# Mutating a minibinder against CcmA

The target is the cell shape determination protein CcmA from Bacillaceae, possibly a single domain of it.

Target sequence: MQIISGNKKEDLLIEKDALVIGSVEGDIKVLSGAKLHLTAKLIGNLHLSRHSIVSIQNNIIGNIYDSGATIEIVSGELHGEIIR

Starting binder sequence: SEGEFEAKINVLLARLANGDRDAVVLAITLILPYARSVAKSTSSKAIKKRAKRVAKKYMKKAVALIKEKGLLAPENVVMTDGDIDEVLDQTMQ

All structures and outcomes described here are a structural model's predictions, plausible but not verified by measurement.

## 1. N76W

N76W, in a binder loop, is predicted to be strongly deleterious. N76 rests against target M1 and Q2, and its backbone hydrogen bonds to that of target I3. With tryptophan, the model cannot place the binder reliably, perhaps because the large ring prevents such a close approach.

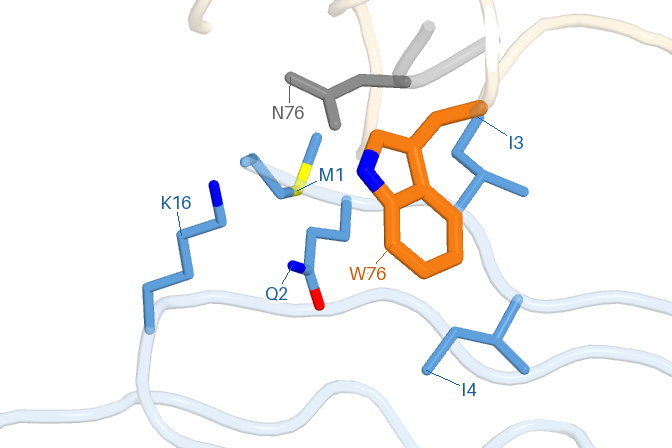
N76W near target M1, Q2, I3, I4 and K16, with the old side chain gray, the new one orange and target residues blue. Here and below, any dashes link polar atoms that lie close in one sampled model; the text goes by what most predictions agree on, which may be fewer bonds.

## 2. V25A

V25A, in binder helix 2, is predicted to be neutral. Alanine touches target M1 and H37 just as valine does, so the smaller side chain appears sufficient here. The starting design remains the parent sequence.

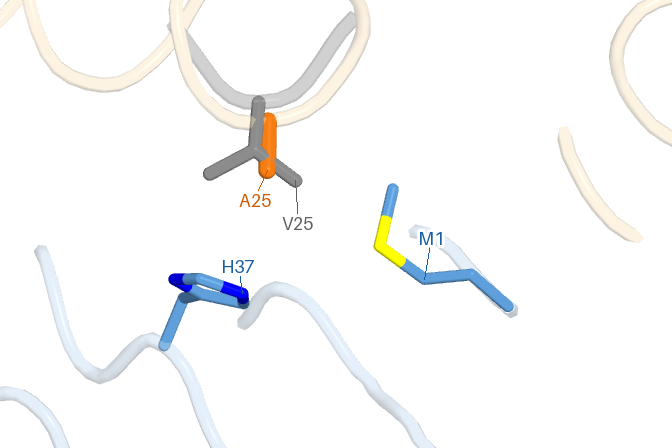
V25A beside target M1 and H37.

## 3. N76L

The loop mutant N76L is inferior to the parent sequence by the score. Leucine lies against target I3 but loses the backbone hydrogen bond and the contacts with target M1 and Q2. Binder V24 and L72 also lose hold of target M1. Since leucine is close to asparagine in size, shape or polarity probably matters as well as bulk.

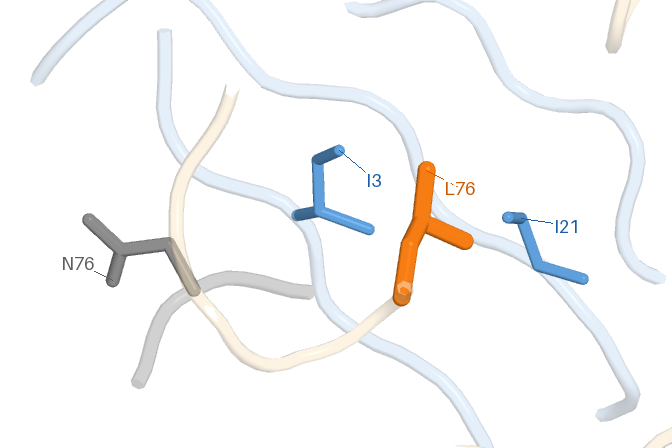
N76L near target I3 and I21, with the old binder superimposed on the new pose.

## 4. P33S

With P33S in helix 2, predicted affinity is much higher. Both residues only graze target Q57, and the gains appear elsewhere: binder I28 meets target I21, binder R36 hydrogen bonds to target N59, and binder E86 reaches target G6. Proline lacks the backbone NH needed for helical hydrogen bonding, so replacing it may let the helix settle better. This mutant becomes the parent sequence.

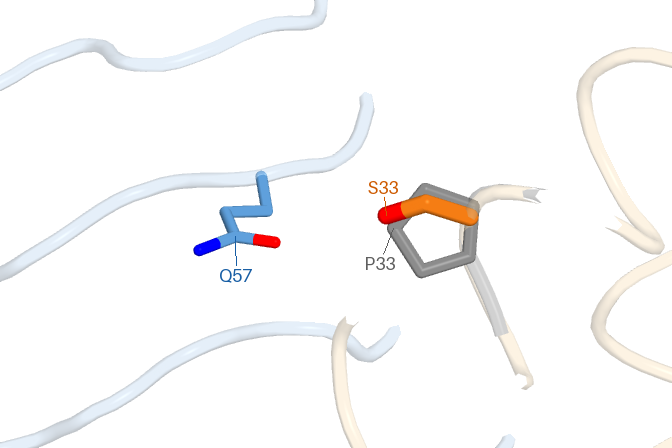
P33S beside target Q57.

## 5. V25Y

The predicted effect of V25Y in helix 2 is strongly negative. Tyrosine keeps valine's partners, target M1 and H37, while binder E86 loses target G6. That small change hardly explains the outcome, though the ring may be too bulky for the site.

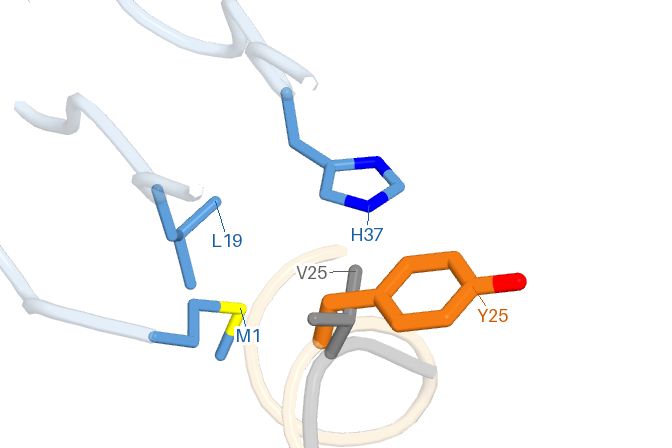
V25Y among target M1, L19 and H37.

## 6. V25A

V25A, now combined with S33, makes the design far less likely to bind, by the model. Alanine still touches target M1 and H37, but binder I28 loses target I21, and binder N76 loses both target M1 and its backbone bond to target I3. The penalty may come from this loosened loop more than from alanine's own contacts.

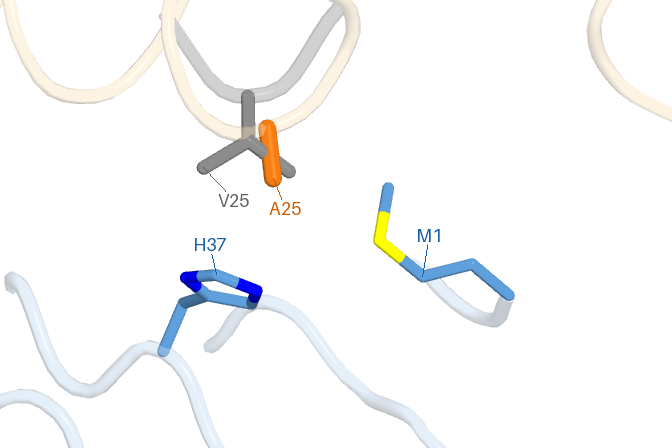
V25A next to target M1 and H37.

## 7. L32F

L32F, in helix 2, lowers predicted affinity. Leucine spans target I21 and T39, whereas phenylalanine keeps only I21. Binder E86 also loses its contacts with target G6 and N7. A flat, rigid ring seems to fit here less well than a branched aliphatic chain.

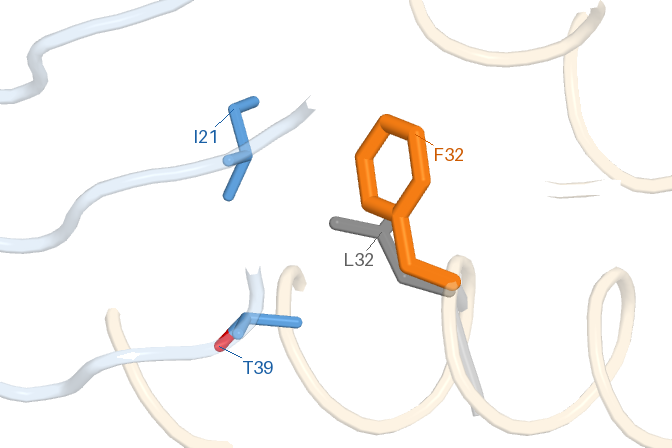
L32F beside target I21 and T39.

## 8. Q90L

Q90L, in binder helix 4, is predicted to be beneficial. Glutamine lies against target N7, G22 and S23 and hydrogen bonds to S23. Leucine gives up the bond but keeps those neighbours and adds target G6. Glycines leave backbone surface exposed, and covering it with a nonpolar group may outweigh the contacts that binder I28, E86 and V87 lose. Q90L joins P33S in the parent sequence.

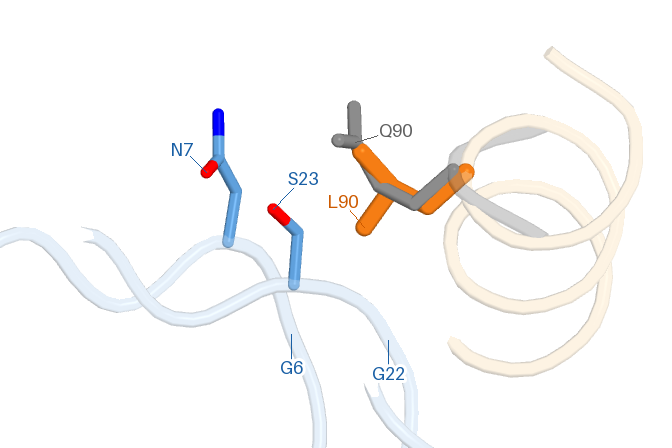
Q90L among target G6, N7, G22 and S23.

## 9. L26K

Predicted affinity is essentially unchanged by L26K in helix 2. Neither residue makes lasting contact with the target, which probably explains why a charge is tolerated. The mutation is not kept.

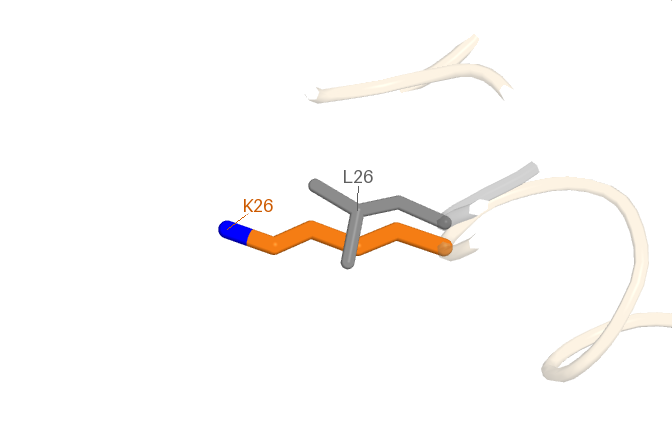
L26K, with no target residue near enough to draw.

## 10. R36N

The helix 2 mutant R36N is less likely to bind, by the model. Arginine leans on target N58 and hydrogen bonds to both N58 and N59. Asparagine only brushes N58, so although polar, it appears too short to reach these amides.

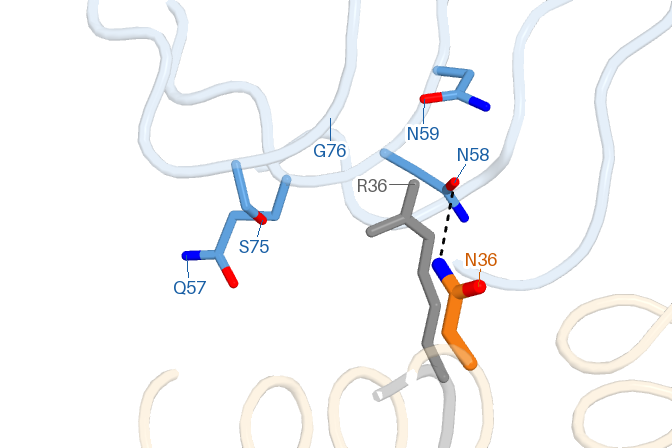
R36N near target Q57, N58, N59, S75 and G76.

## 11. I28F

I28F, in helix 2, has a negative predicted effect. Phenylalanine retains isoleucine's contact with target L19 and adds target I3. The contacts do not explain the decline, but they show that touching more of the target need not help.

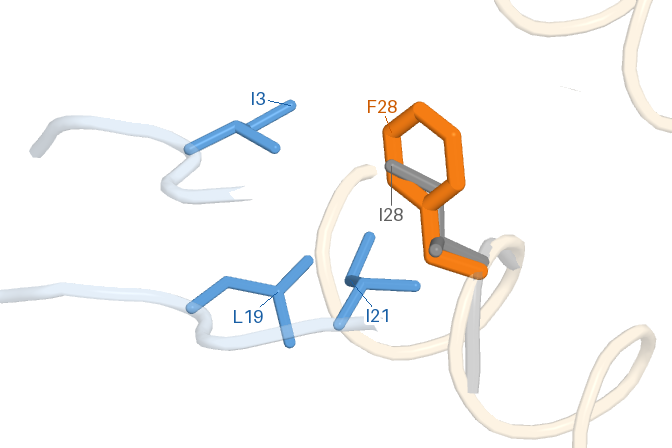
I28F among target I3, L19 and I21.

## 12. L32K

L32K, in helix 2, is far inferior by the score. Leucine sits against target I21 and T39, while the lysine mutant has no dependable modelled placement. A likely cause is the cost of burying a charge against nonpolar I21.

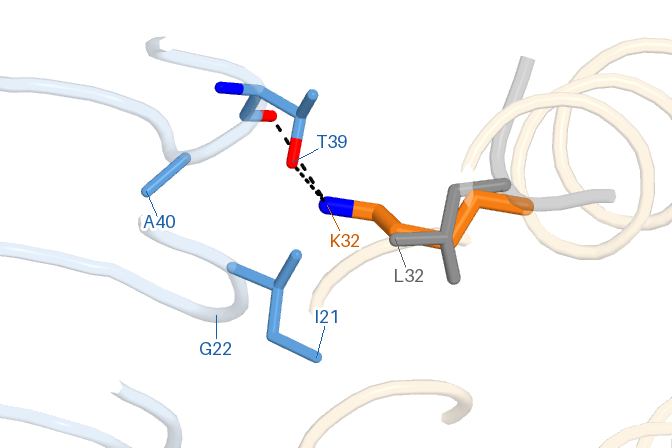
L32K near target I21, G22, T39 and A40.

## 13. L90H

L90H, in helix 4, is predicted to be deleterious. Histidine behaves much like the original glutamine, hydrogen bonding to target S23 while missing target G6. The contacts that binder I28, E86 and V87 lost with Q90L also return. Leucine still outranks both polar residues, suggesting that nonpolar coverage is worth more here than the hydrogen bond.

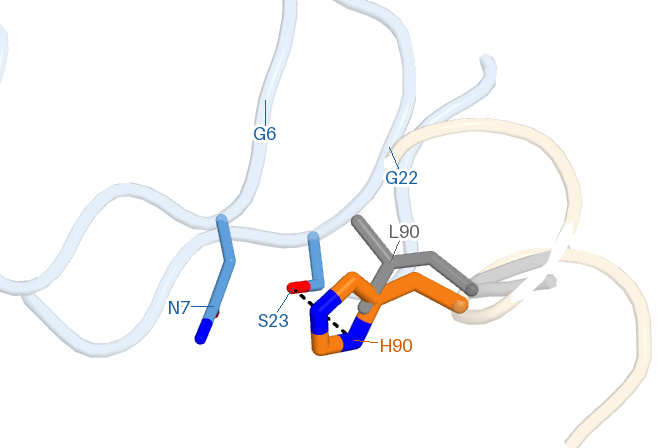
L90H among target G6, N7, G22 and S23.

## 14. V25A

In the parent sequence carrying S33 and L90, V25A has no clear predicted effect. Contact with target M1 and H37 persists, while binder V24 gains target M1 and binder I28 gains target I21. These neighbours may compensate for the smaller side chain. Valine stays.

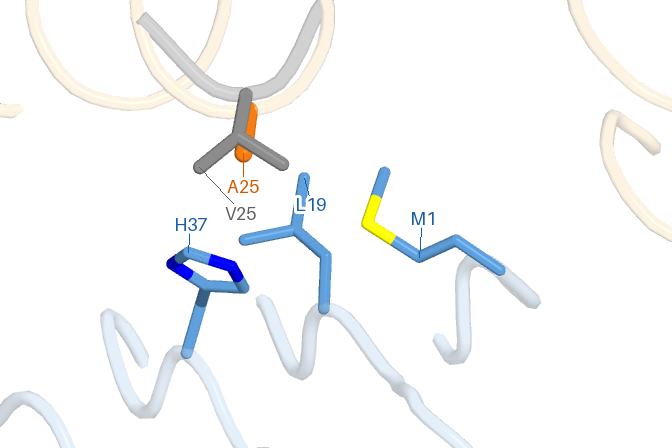
V25A near target M1, L19 and H37.

## 15. M79L

The loop mutant M79L is superior by the score. Methionine touches only target I21, whereas leucine bridges target I3 and I21, and binder V87 regains target G22. A branched, less flexible side chain plausibly fits better between these hydrophobic strand residues. M79L is carried into the parent sequence.

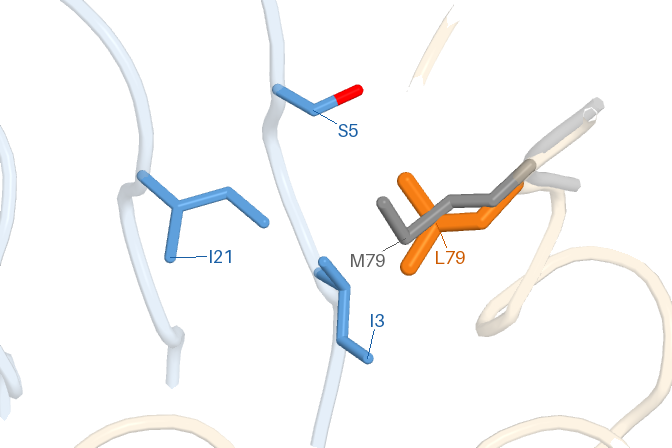
M79L among target I3, S5 and I21.

## 16. V25A

With L79 also in place, V25A scores about level with the parent sequence. Alanine again keeps target M1 and H37. Binder V24 and I28 gain contacts and binder T29 hydrogen bonds to target T39, while binder V87 loses target G22. The shifts bring no apparent net benefit, and valine is retained.

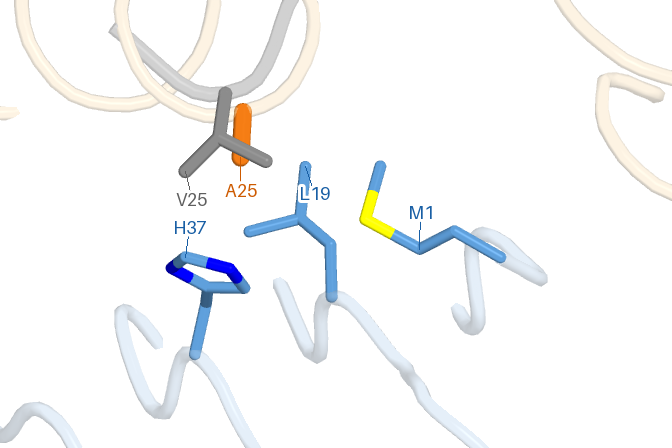
V25A alongside target M1, L19 and H37.

## 17. V78N

V78N, in the binder loop, is predicted to be neutral. Valine only skims target S5 and asparagine has no consistent partner, so this position seems to contribute little. The parent sequence is unchanged.

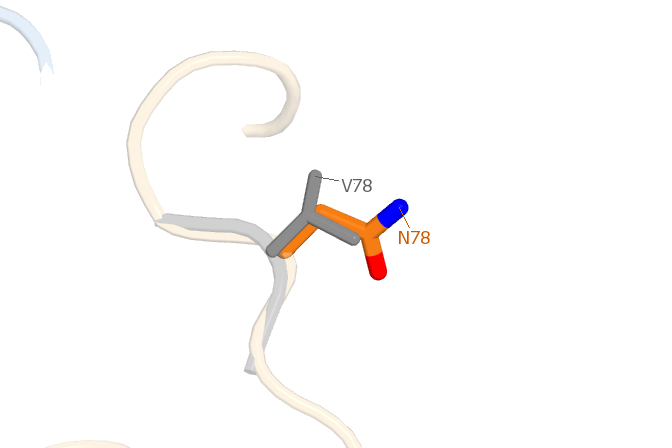
V78N, with no target residue close enough to show.

## 18. R36E

R36E, in helix 2, leaves predicted affinity about the same. Glutamate keeps a hydrogen bond to target N58 but not to N59. Elsewhere, binder E86 and L90 gain contacts with target G6 and K41, respectively, while binder S33, L79 and V87 lose some. Taken with R36N, this suggests that reaching N58 matters more than the sign of the charge. Arginine is kept.

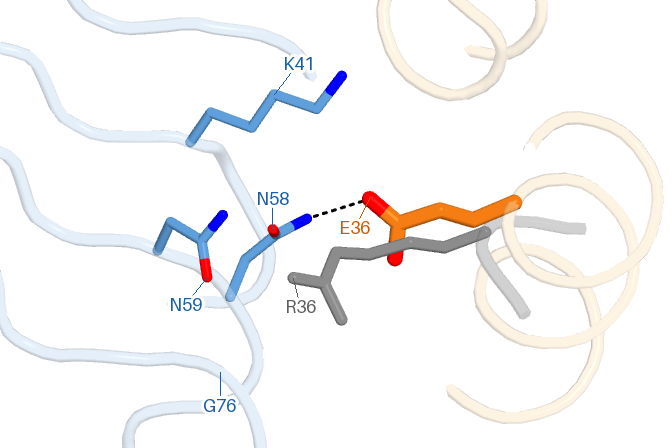
R36E near target K41, N58, N59 and G76.

## Final design

The best design carries P33S+M79L+Q90L. It is far superior to the starting design by the score, and its interface is predicted with confidence.

Final binder sequence: SEGEFEAKINVLLARLANGDRDAVVLAITLILSYARSVAKSTSSKAIKKRAKRVAKKYMKKAVALIKEKGLLAPENVVLTDGDIDEVLDLTMQ

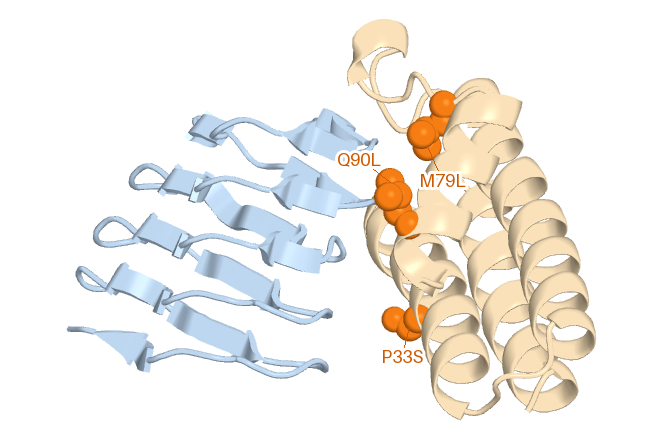
The whole final complex, with the target pale blue, the binder pale orange and the side chains of P33S+M79L+Q90L as orange spheres.

## What this target wants from a binder

The predictions favor medium-sized aliphatic side chains over the target's hydrophobic strand residues I3, L19 and I21. Binder I28, L32, L72, V77, L79 and V87 cover this surface, and L90 extends the coverage to target G6, N7, G22 and S23. Against target M1 and H37, binder position 25 favors a small residue. Valine is the safer choice, since alanine is neutral in three backgrounds but strongly deleterious in one.

Among polar contacts, the model favors keeping binder N76, whose backbone pairs with target I3, and a side chain at 36 long enough to hydrogen bond to target N58, either arginine or glutamate. Serine is much preferred to proline at binder position 33, and it hydrogen bonds to target Q57 in the final design. Binder positions 26 and 78 tolerate the polar replacements tried.

On the binder, the predictions argue against proline at 33, the aromatic rings tried at 25, 28, 32 and 76, lysine at 32, leucine at 76, a short side chain at 36, and glutamine or histidine in place of L90.